Researcher: The target is a thioredoxin family protein from Cytophagales, possibly one domain of it: MFGLFDKKEKGITTNDQVWLSQKAKLQAANKMIEANTACLLVFWFEESLHEFQQLNSVSTESSQVVLAESLSQESITGKLIIFGEHYPLRKKEQALFKKLKLNQVPVLVSLEEPIIHFFGGERTIELMRKMGVQEHEVIAHAMITKSIQNAQDKMEEKVIAEQRAHSAKEWFQQNMGLLNRTM

The starting design is a 71-residue minibinder: QSRRRRRYDIFRRIFEENGGKIRSDDDLKALALRFAMSGHLDDDELEELFAIVLSIRNRFRRRARARARRR

Predicted structure:
């Protein structure tokens, strides 16, 4: 019986799509919003949004790319919401998903993101390439979604007084300690 | 050898949690990524278990080719 485990980890599910590289992910994200003007691409970190804009030469005035902190039920009316990254803490994601009444939330992921690197180590991308994963191939699977949820839950156990950050890399440096001790 | 057995037990547990349903290369890719993200293994241990995953994939591909030829 998995009742205790399921009760504590139950929440709004995500539909994760995973690319080998950040570049491939962000190029695919741009194609999605170009194909549908009702689509909103949402980033948690300011530097993630800037990286997307610079890579794809997207105007800073584009209304299709926003920060998660700017969202309200009013601002998402009639929109298709796609998150361009996970937030490291699952409780922060769940709070926003509930506030906005979202379900089965599309989230775009790359293996170059700090959450993958922190838990999977340096060799994750190389190993996946050896498995035959192509640069523009999308990996979508319930096992991966569970793995990301488990990683987020582990970080929630360790992070007591969260330090806010402008990038995912900075977030891990300030909150997980291991990155702050290198160099 | 006991370290290899512990790693194999972790891999087997993840496999069993997914109902023993590894039917495609996509399933194997997802399993490999989930295993890498488990946090239990260093890079050398991941390489050893990667060989196990490739062996499983090669068996699936041989069976798929054999079925296609019979058609």

How does it sit?

Modeller: Its second helix lays Ala30, Leu33 and Met37 against a largely hydrophobic target surface that includes Ile116, Met128 and Ile144. Its third helix covers the target's Leu127 and Met131, while the first reaches Met143. All structures and binding changes here are computed, with no measurement to confirm them. Each step is compared with the reference, the best design so far.

Researcher: Would K29E/L33R be considered an affinity-maturing change?

Modeller: No, it erodes predicted affinity, and no reliable pose emerges. On the second helix, Lys29 forms a salt bridge with target Glu137, and Leu33 nestles against target Leu111, Met128 and Ile144. Glutamate would face a like charge, and arginine would bring charge into a greasy patch. Either could be responsible.

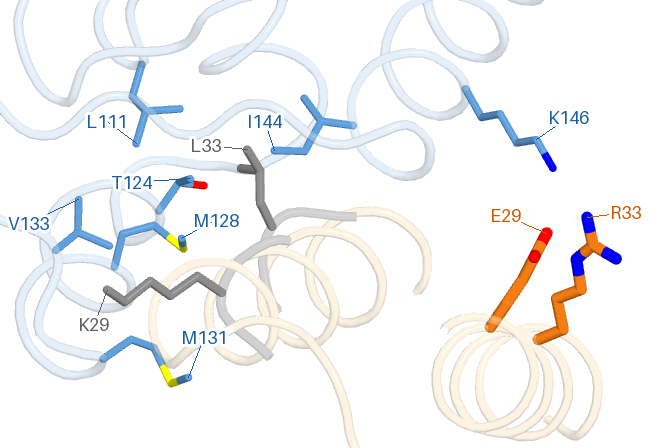
K29E/L33R laid onto the earlier pose near target Leu111, Met128 and Ile144, with old side chains gray, new ones orange and target residues blue. Each close-up shows one of several predicted models, with close polar atoms joined by dashes; a bond that most other predictions lack is treated as absent in the text.

Researcher: Would A30Y/R34L tighten or loosen the grip on the target?

Modeller: Loosen it, by prediction, leaving the placement uncertain. Ala30 fits against target His141, Met143 and Ile144, where a tyrosine ring may lack room. Arg34's contact with target Met143 is also at stake, so the effects cannot be separated.

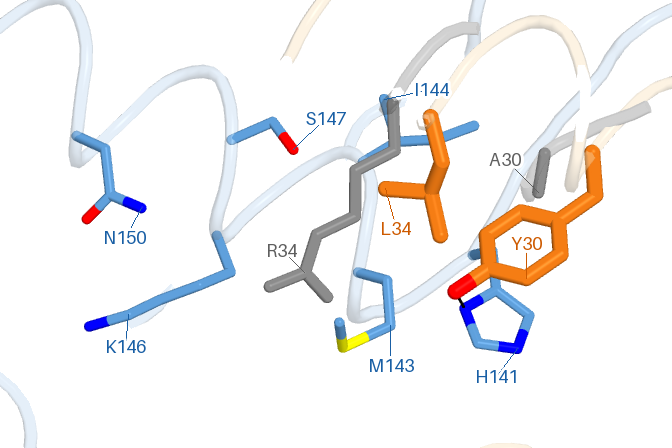
A30Y/R34L beside target His141, Met143 and Ile144.

Researcher: Would A32G/M37R be a gain or a loss for binding?

Modeller: A predicted loss, with no dependable pose. Ala32 only grazes target Met128, but glycine can destabilize a helix. Met37 rests against target Ile116, Ser147 and Ile148, a mostly nonpolar site that probably suits arginine poorly.

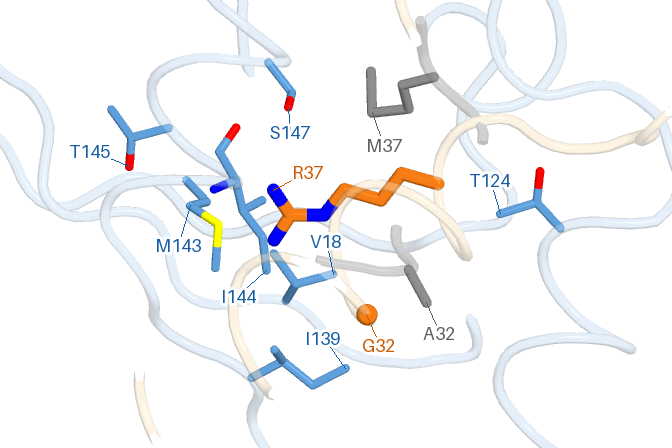
A32G/M37R laid onto the earlier pose near target Thr124, Ile144 and Ser147.

Researcher: Would S38E/L46M mature affinity?

Modeller: Yes, predicted affinity improves, and this becomes the reference. Ser38 makes a backbone hydrogen bond to target Lys154, whereas the longer glutamate hydrogen-bonds to target Ser147 and Asn150. On the third helix, Leu46 touches target Leu127, and its methionine successor lies along Arg123 instead. The binder's Leu28 also picks up target Met131. The new polar bonds plausibly help, though the replacements share the credit.

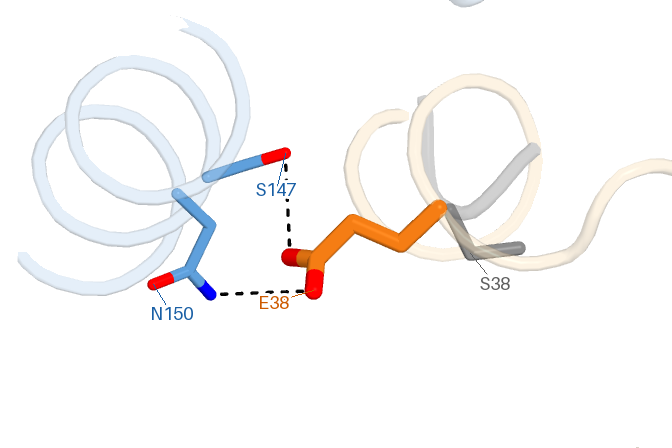
S38E with target Ser147 and Asn150.

Researcher: What would A30R/L31I do to the grip?

Modeller: It is expected to loosen, and the binder finds no convincing position. Ala30, beside target His141 and Ile144, again gives way to something large, which suggests crowding. Leu31 touches target Met143, however, and isoleucine's branching near the backbone could disturb that contact or the helix.

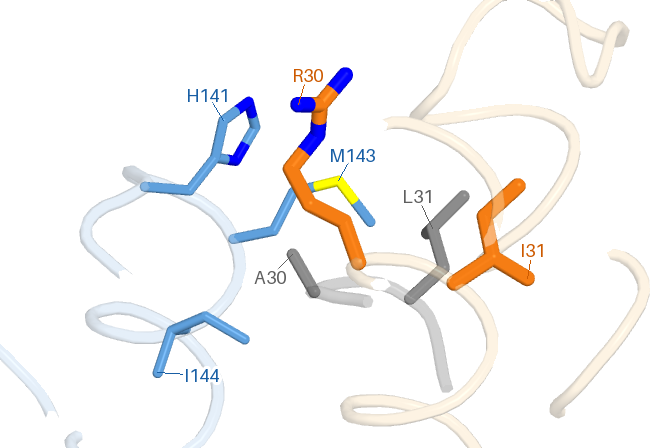
A30R/L31I near target His141, Met143 and Ile144.

Researcher: Is L33D/F50Y a gain or a loss?

Modeller: A large predicted loss, without a trustworthy pose. Leu33 sits among target Leu111, Thr124, Met128 and Ile144, where burying aspartate would mean stripping water from a charge. Phe50, on the third helix, lies across target Arg123, Glu126, Leu127 and Lys130, and tyrosine only adds a hydroxyl. I suspect the aspartate more.

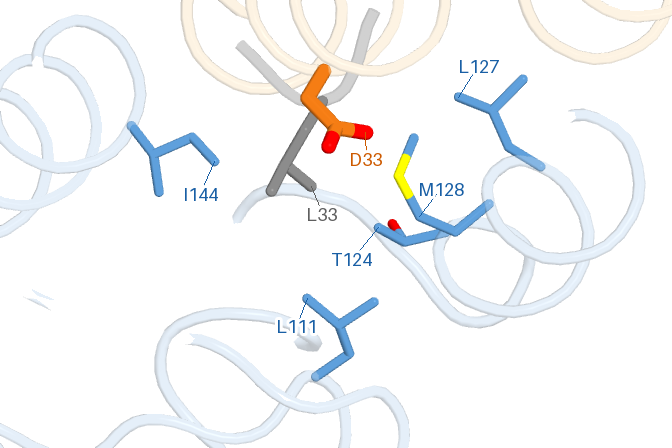
L33D laid onto the earlier pose among target Leu111, Thr124, Met128 and Ile144.

Researcher: Would K29Y/H40L count as affinity maturation?

Modeller: No, computed affinity falls. Tyr29 gives up lysine's salt bridge with target Glu137, keeps Met131 and Val133, and adds Met128 and Ile139. In the binder's loop, His40 hydrogen-bonds to target Lys154, while leucine finds no lasting partner. The bond from Glu38 to target Ser147 also goes. The added hydrophobic contact apparently fails to cover these losses.

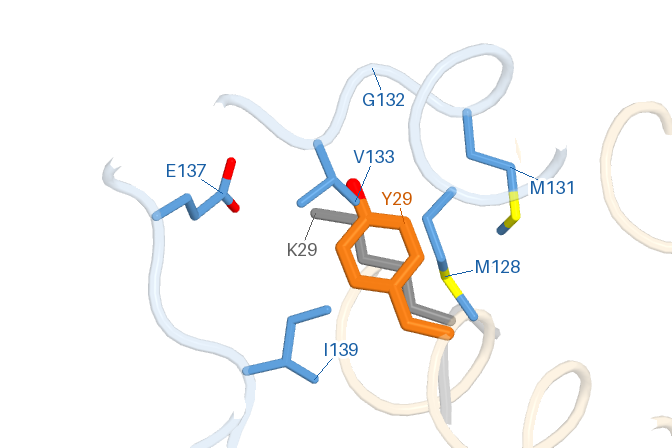
K29Y near target Met128, Met131, Val133, Glu137 and Ile139.

Researcher: Would M37Q/E38Q tighten or loosen the hold?

Modeller: Loosen it, according to the prediction, which settles on no clear pose. Met37 meets target Ile116, Phe119 and Ser147, and glutamine offers similar length with a polar tip. Gln38 could in principle keep glutamate's hydrogen bonds to target Ser147 and Asn150, so polarity at 37 seems the likelier problem.

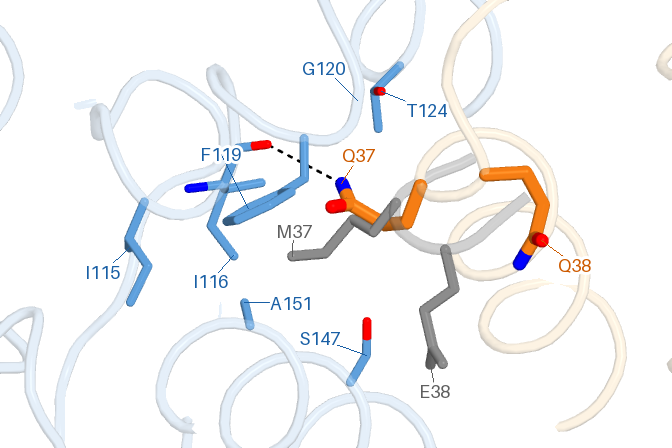
M37Q/E38Q near target Ile116, Phe119 and Ser147.

Researcher: Would binding gain or lose from E17N/K29Y?

Modeller: Neither one, as modelled, so the reference stays. On the first helix, neither Glu17 nor Asn17 engages the target consistently. Tyr29 again trades the salt bridge for contact with target Met128 and Ile139. That trade looks roughly even, which points to H40L as the cost in the earlier pairing.

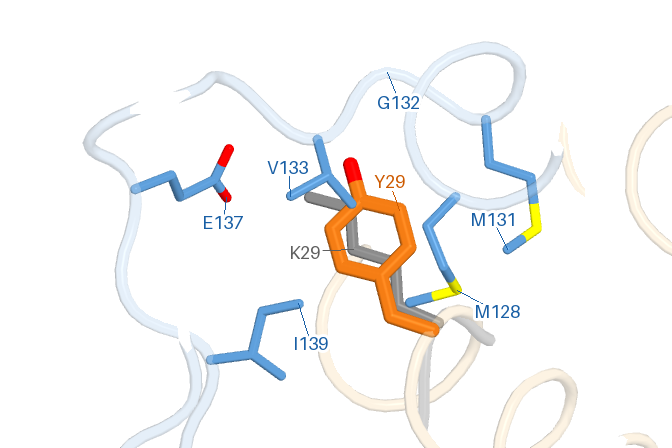
K29Y beside target Met128, Val133, Glu137 and Ile139.

Researcher: Is L28M/A30S an affinity-maturing change?

Modeller: No, predicted affinity stays about flat, and the reference is unchanged. Met28 touches target Met131 just as leucine does. Ser30 keeps alanine's contacts with target His141 and Ile144 and adds Met143. Given the tyrosine and arginine variants, small size seems to matter here, with a little polarity tolerated.

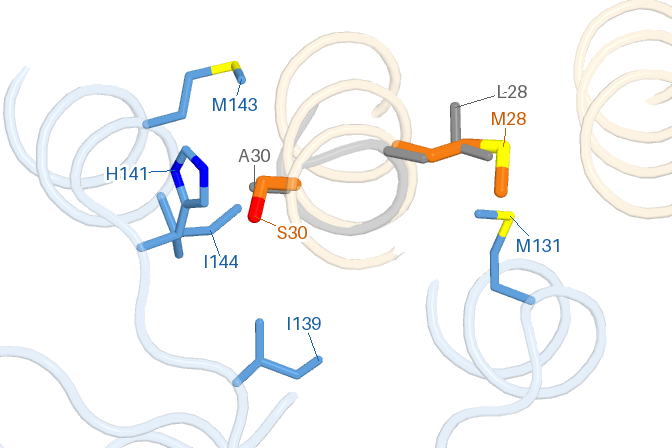
L28M/A30S near target Met131, His141, Met143 and Ile144.

Researcher: How would I14F/R34Y affect the grip?

Modeller: It tightens greatly in the prediction, making this the reference. Ile14, on the first helix, has no stable target contact, but phenylalanine reaches Met143. Tyr34 keeps arginine's partners, target Met143 and Ser147. Aromatic rings pair well with methionine's polarizable sulfur, which may explain the gain even though Leu28 and Leu31 lose target contacts. Neither ring can be credited alone.

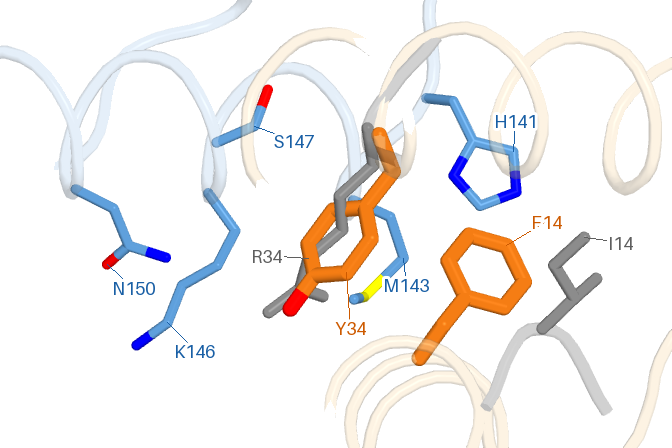
I14F/R34Y around target Met143 and Ser147.

Researcher: Would R13W/Y34H be a gain or a loss?

Modeller: A large computed loss. Arg13 brushes target Met143 and Asn150, and tryptophan holds on to nothing. His34 keeps tyrosine's contact with Met143 and hydrogen-bonds to target Ser147, yet the binder's Phe14, Glu17 and Asn18 all leave Met143. Either replacement may dislodge the first helix, and one new hydrogen bond seems poor compensation.

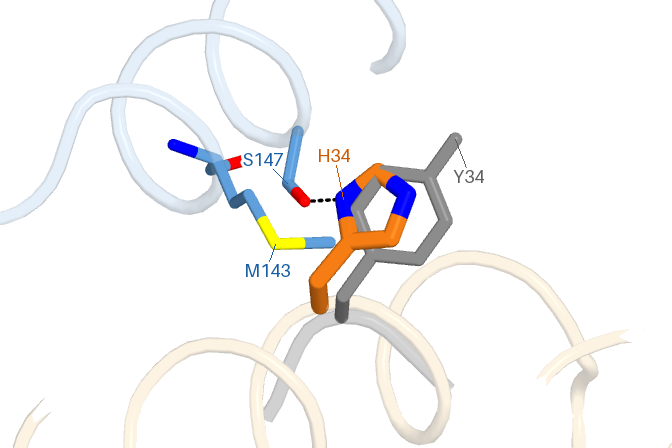
Y34H with target Met143 and Ser147.

Researcher: Would F14L/D26V mature affinity?

Modeller: No, expected affinity erodes sharply. Leu14 loses phenylalanine's contact with target Met143, and the binder's Glu17 loses it too, although Phe15 moves in. Asp26 skims target His141, and valine only skims Ile139, Ala140 and His141. With neither isoleucine nor leucine reaching Met143, the ring at 14 looks valuable, but valine may contribute to the drop.

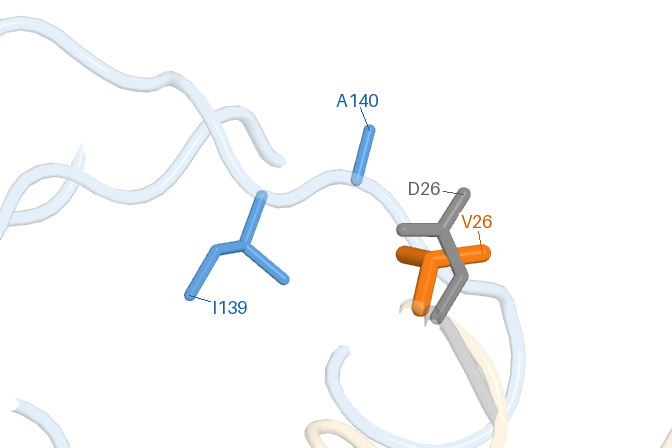
D26V beside target Ile139 and Ala140.

Researcher: Would M37F/E47I tighten or loosen the grip?

Modeller: Loosen it greatly, the prediction says, with no credible pose. Phenylalanine is hydrophobic, but may be too broad and rigid for Met37's place beside target Ile116, Phe119 and Ser147. On the third helix, isoleucine also cannot make Glu47's salt bridge with target Arg123, so the cause is uncertain.

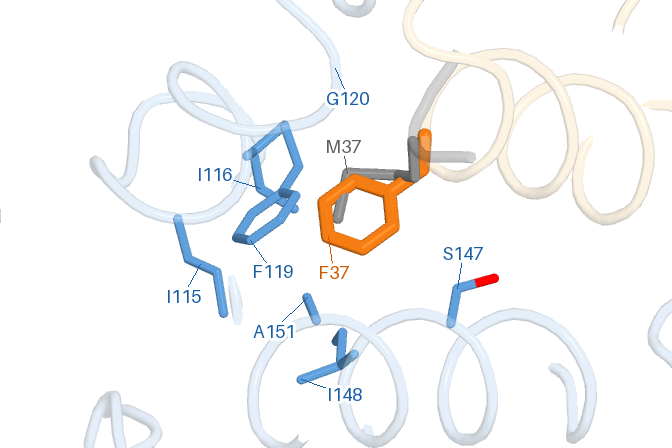
M37F near target Ile116, Phe119 and Ser147.

Researcher: Is A36V/F50Y a gain or a loss for binding?

Modeller: A predicted gain, and the new reference. Ala36 hardly reaches the target, whereas valine settles against Gly120 and Thr124, probably filling a small gap. Phe50 touches target Leu127 and Lys130. Tyrosine keeps Leu127, swaps Lys130 for Glu126 and hydrogen-bonds to the backbone of Arg123. The binder's Leu41 also bonds to Arg123, while Glu47's salt bridge disappears. Tyr50 is evidently acceptable, which further implicates aspartate in L33D/F50Y.

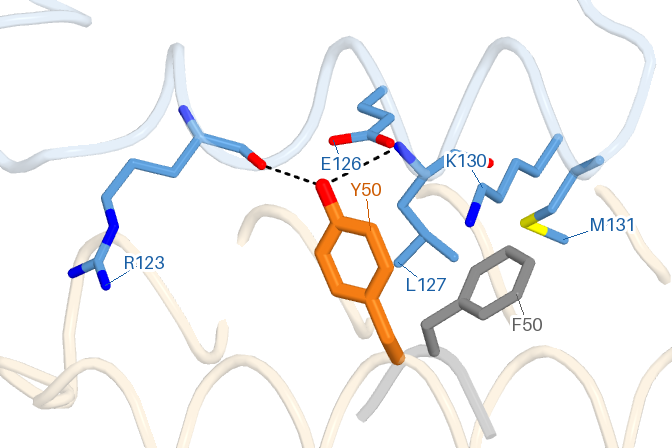
F50Y with target Arg123, Glu126 and Leu127.

Researcher: Would M37L/L54K be affinity-maturing?

Modeller: No, modelled affinity declines. Leu37 keeps methionine's contact with target Ile116 but exchanges Phe119 for Ser147. On the third helix, Leu54 lies against target Leu127 and Lys130, while lysine makes no steady contact, perhaps repelled by Lys130. Both replacements surrender nonpolar contact, and either could matter.

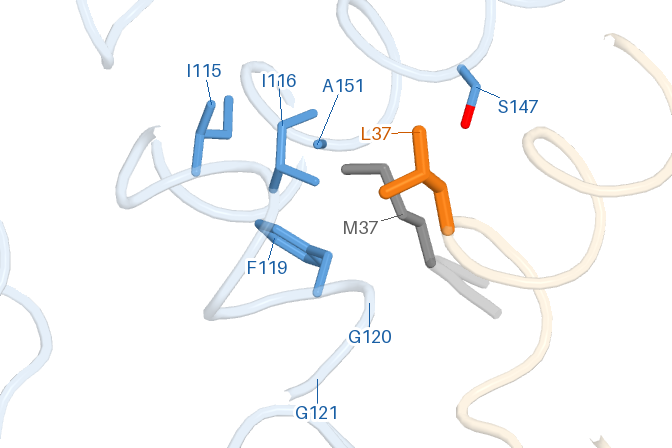
M37L near target Ile116, Phe119 and Ser147.

Researcher: Which design comes out best overall?

Modeller: The one carrying I14F/R34Y/A36V/S38E/L46M/F50Y. It is predicted to bind far better than the start, with a confidently modelled interface.

Its sequence is: QSRRRRRYDIFRRFFEENGGKIRSDDDLKALALYFVMEGHLDDDEMEELYAIVLSIRNRFRRRARARARRR

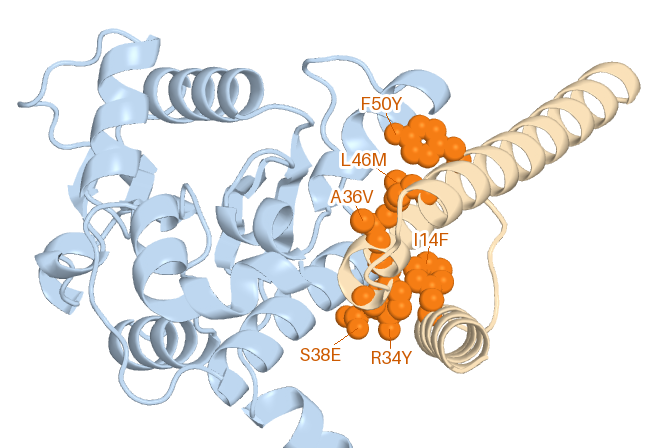
The whole final complex, with the target pale blue, the binder pale orange and side chains that differ from the start as orange spheres.

Researcher: What does this target want from a binder?

Modeller: The predictions favor a hydrophobic center on the binder's second helix: a small residue at 30, leucine at 33 against target Leu111 and Ile144, valine at 36, and flexible methionine at 37 against Ile116 and Phe119. They favor aromatic rings at binder positions 14 and 34 around target Met143, and Tyr50, Val53 and Leu54 over target Leu127. At the edges, they favor polar partners, with the binder's Glu38 meeting target Asn150 and Lys154, and the Tyr50 hydroxyl meeting the backbone of Arg123.

They disfavor bulk at binder position 30, charge at 33, departures from methionine at 37, and changes that pull the first helix off target Met143. Because the replacements come in pairs, each single-position preference remains an inference.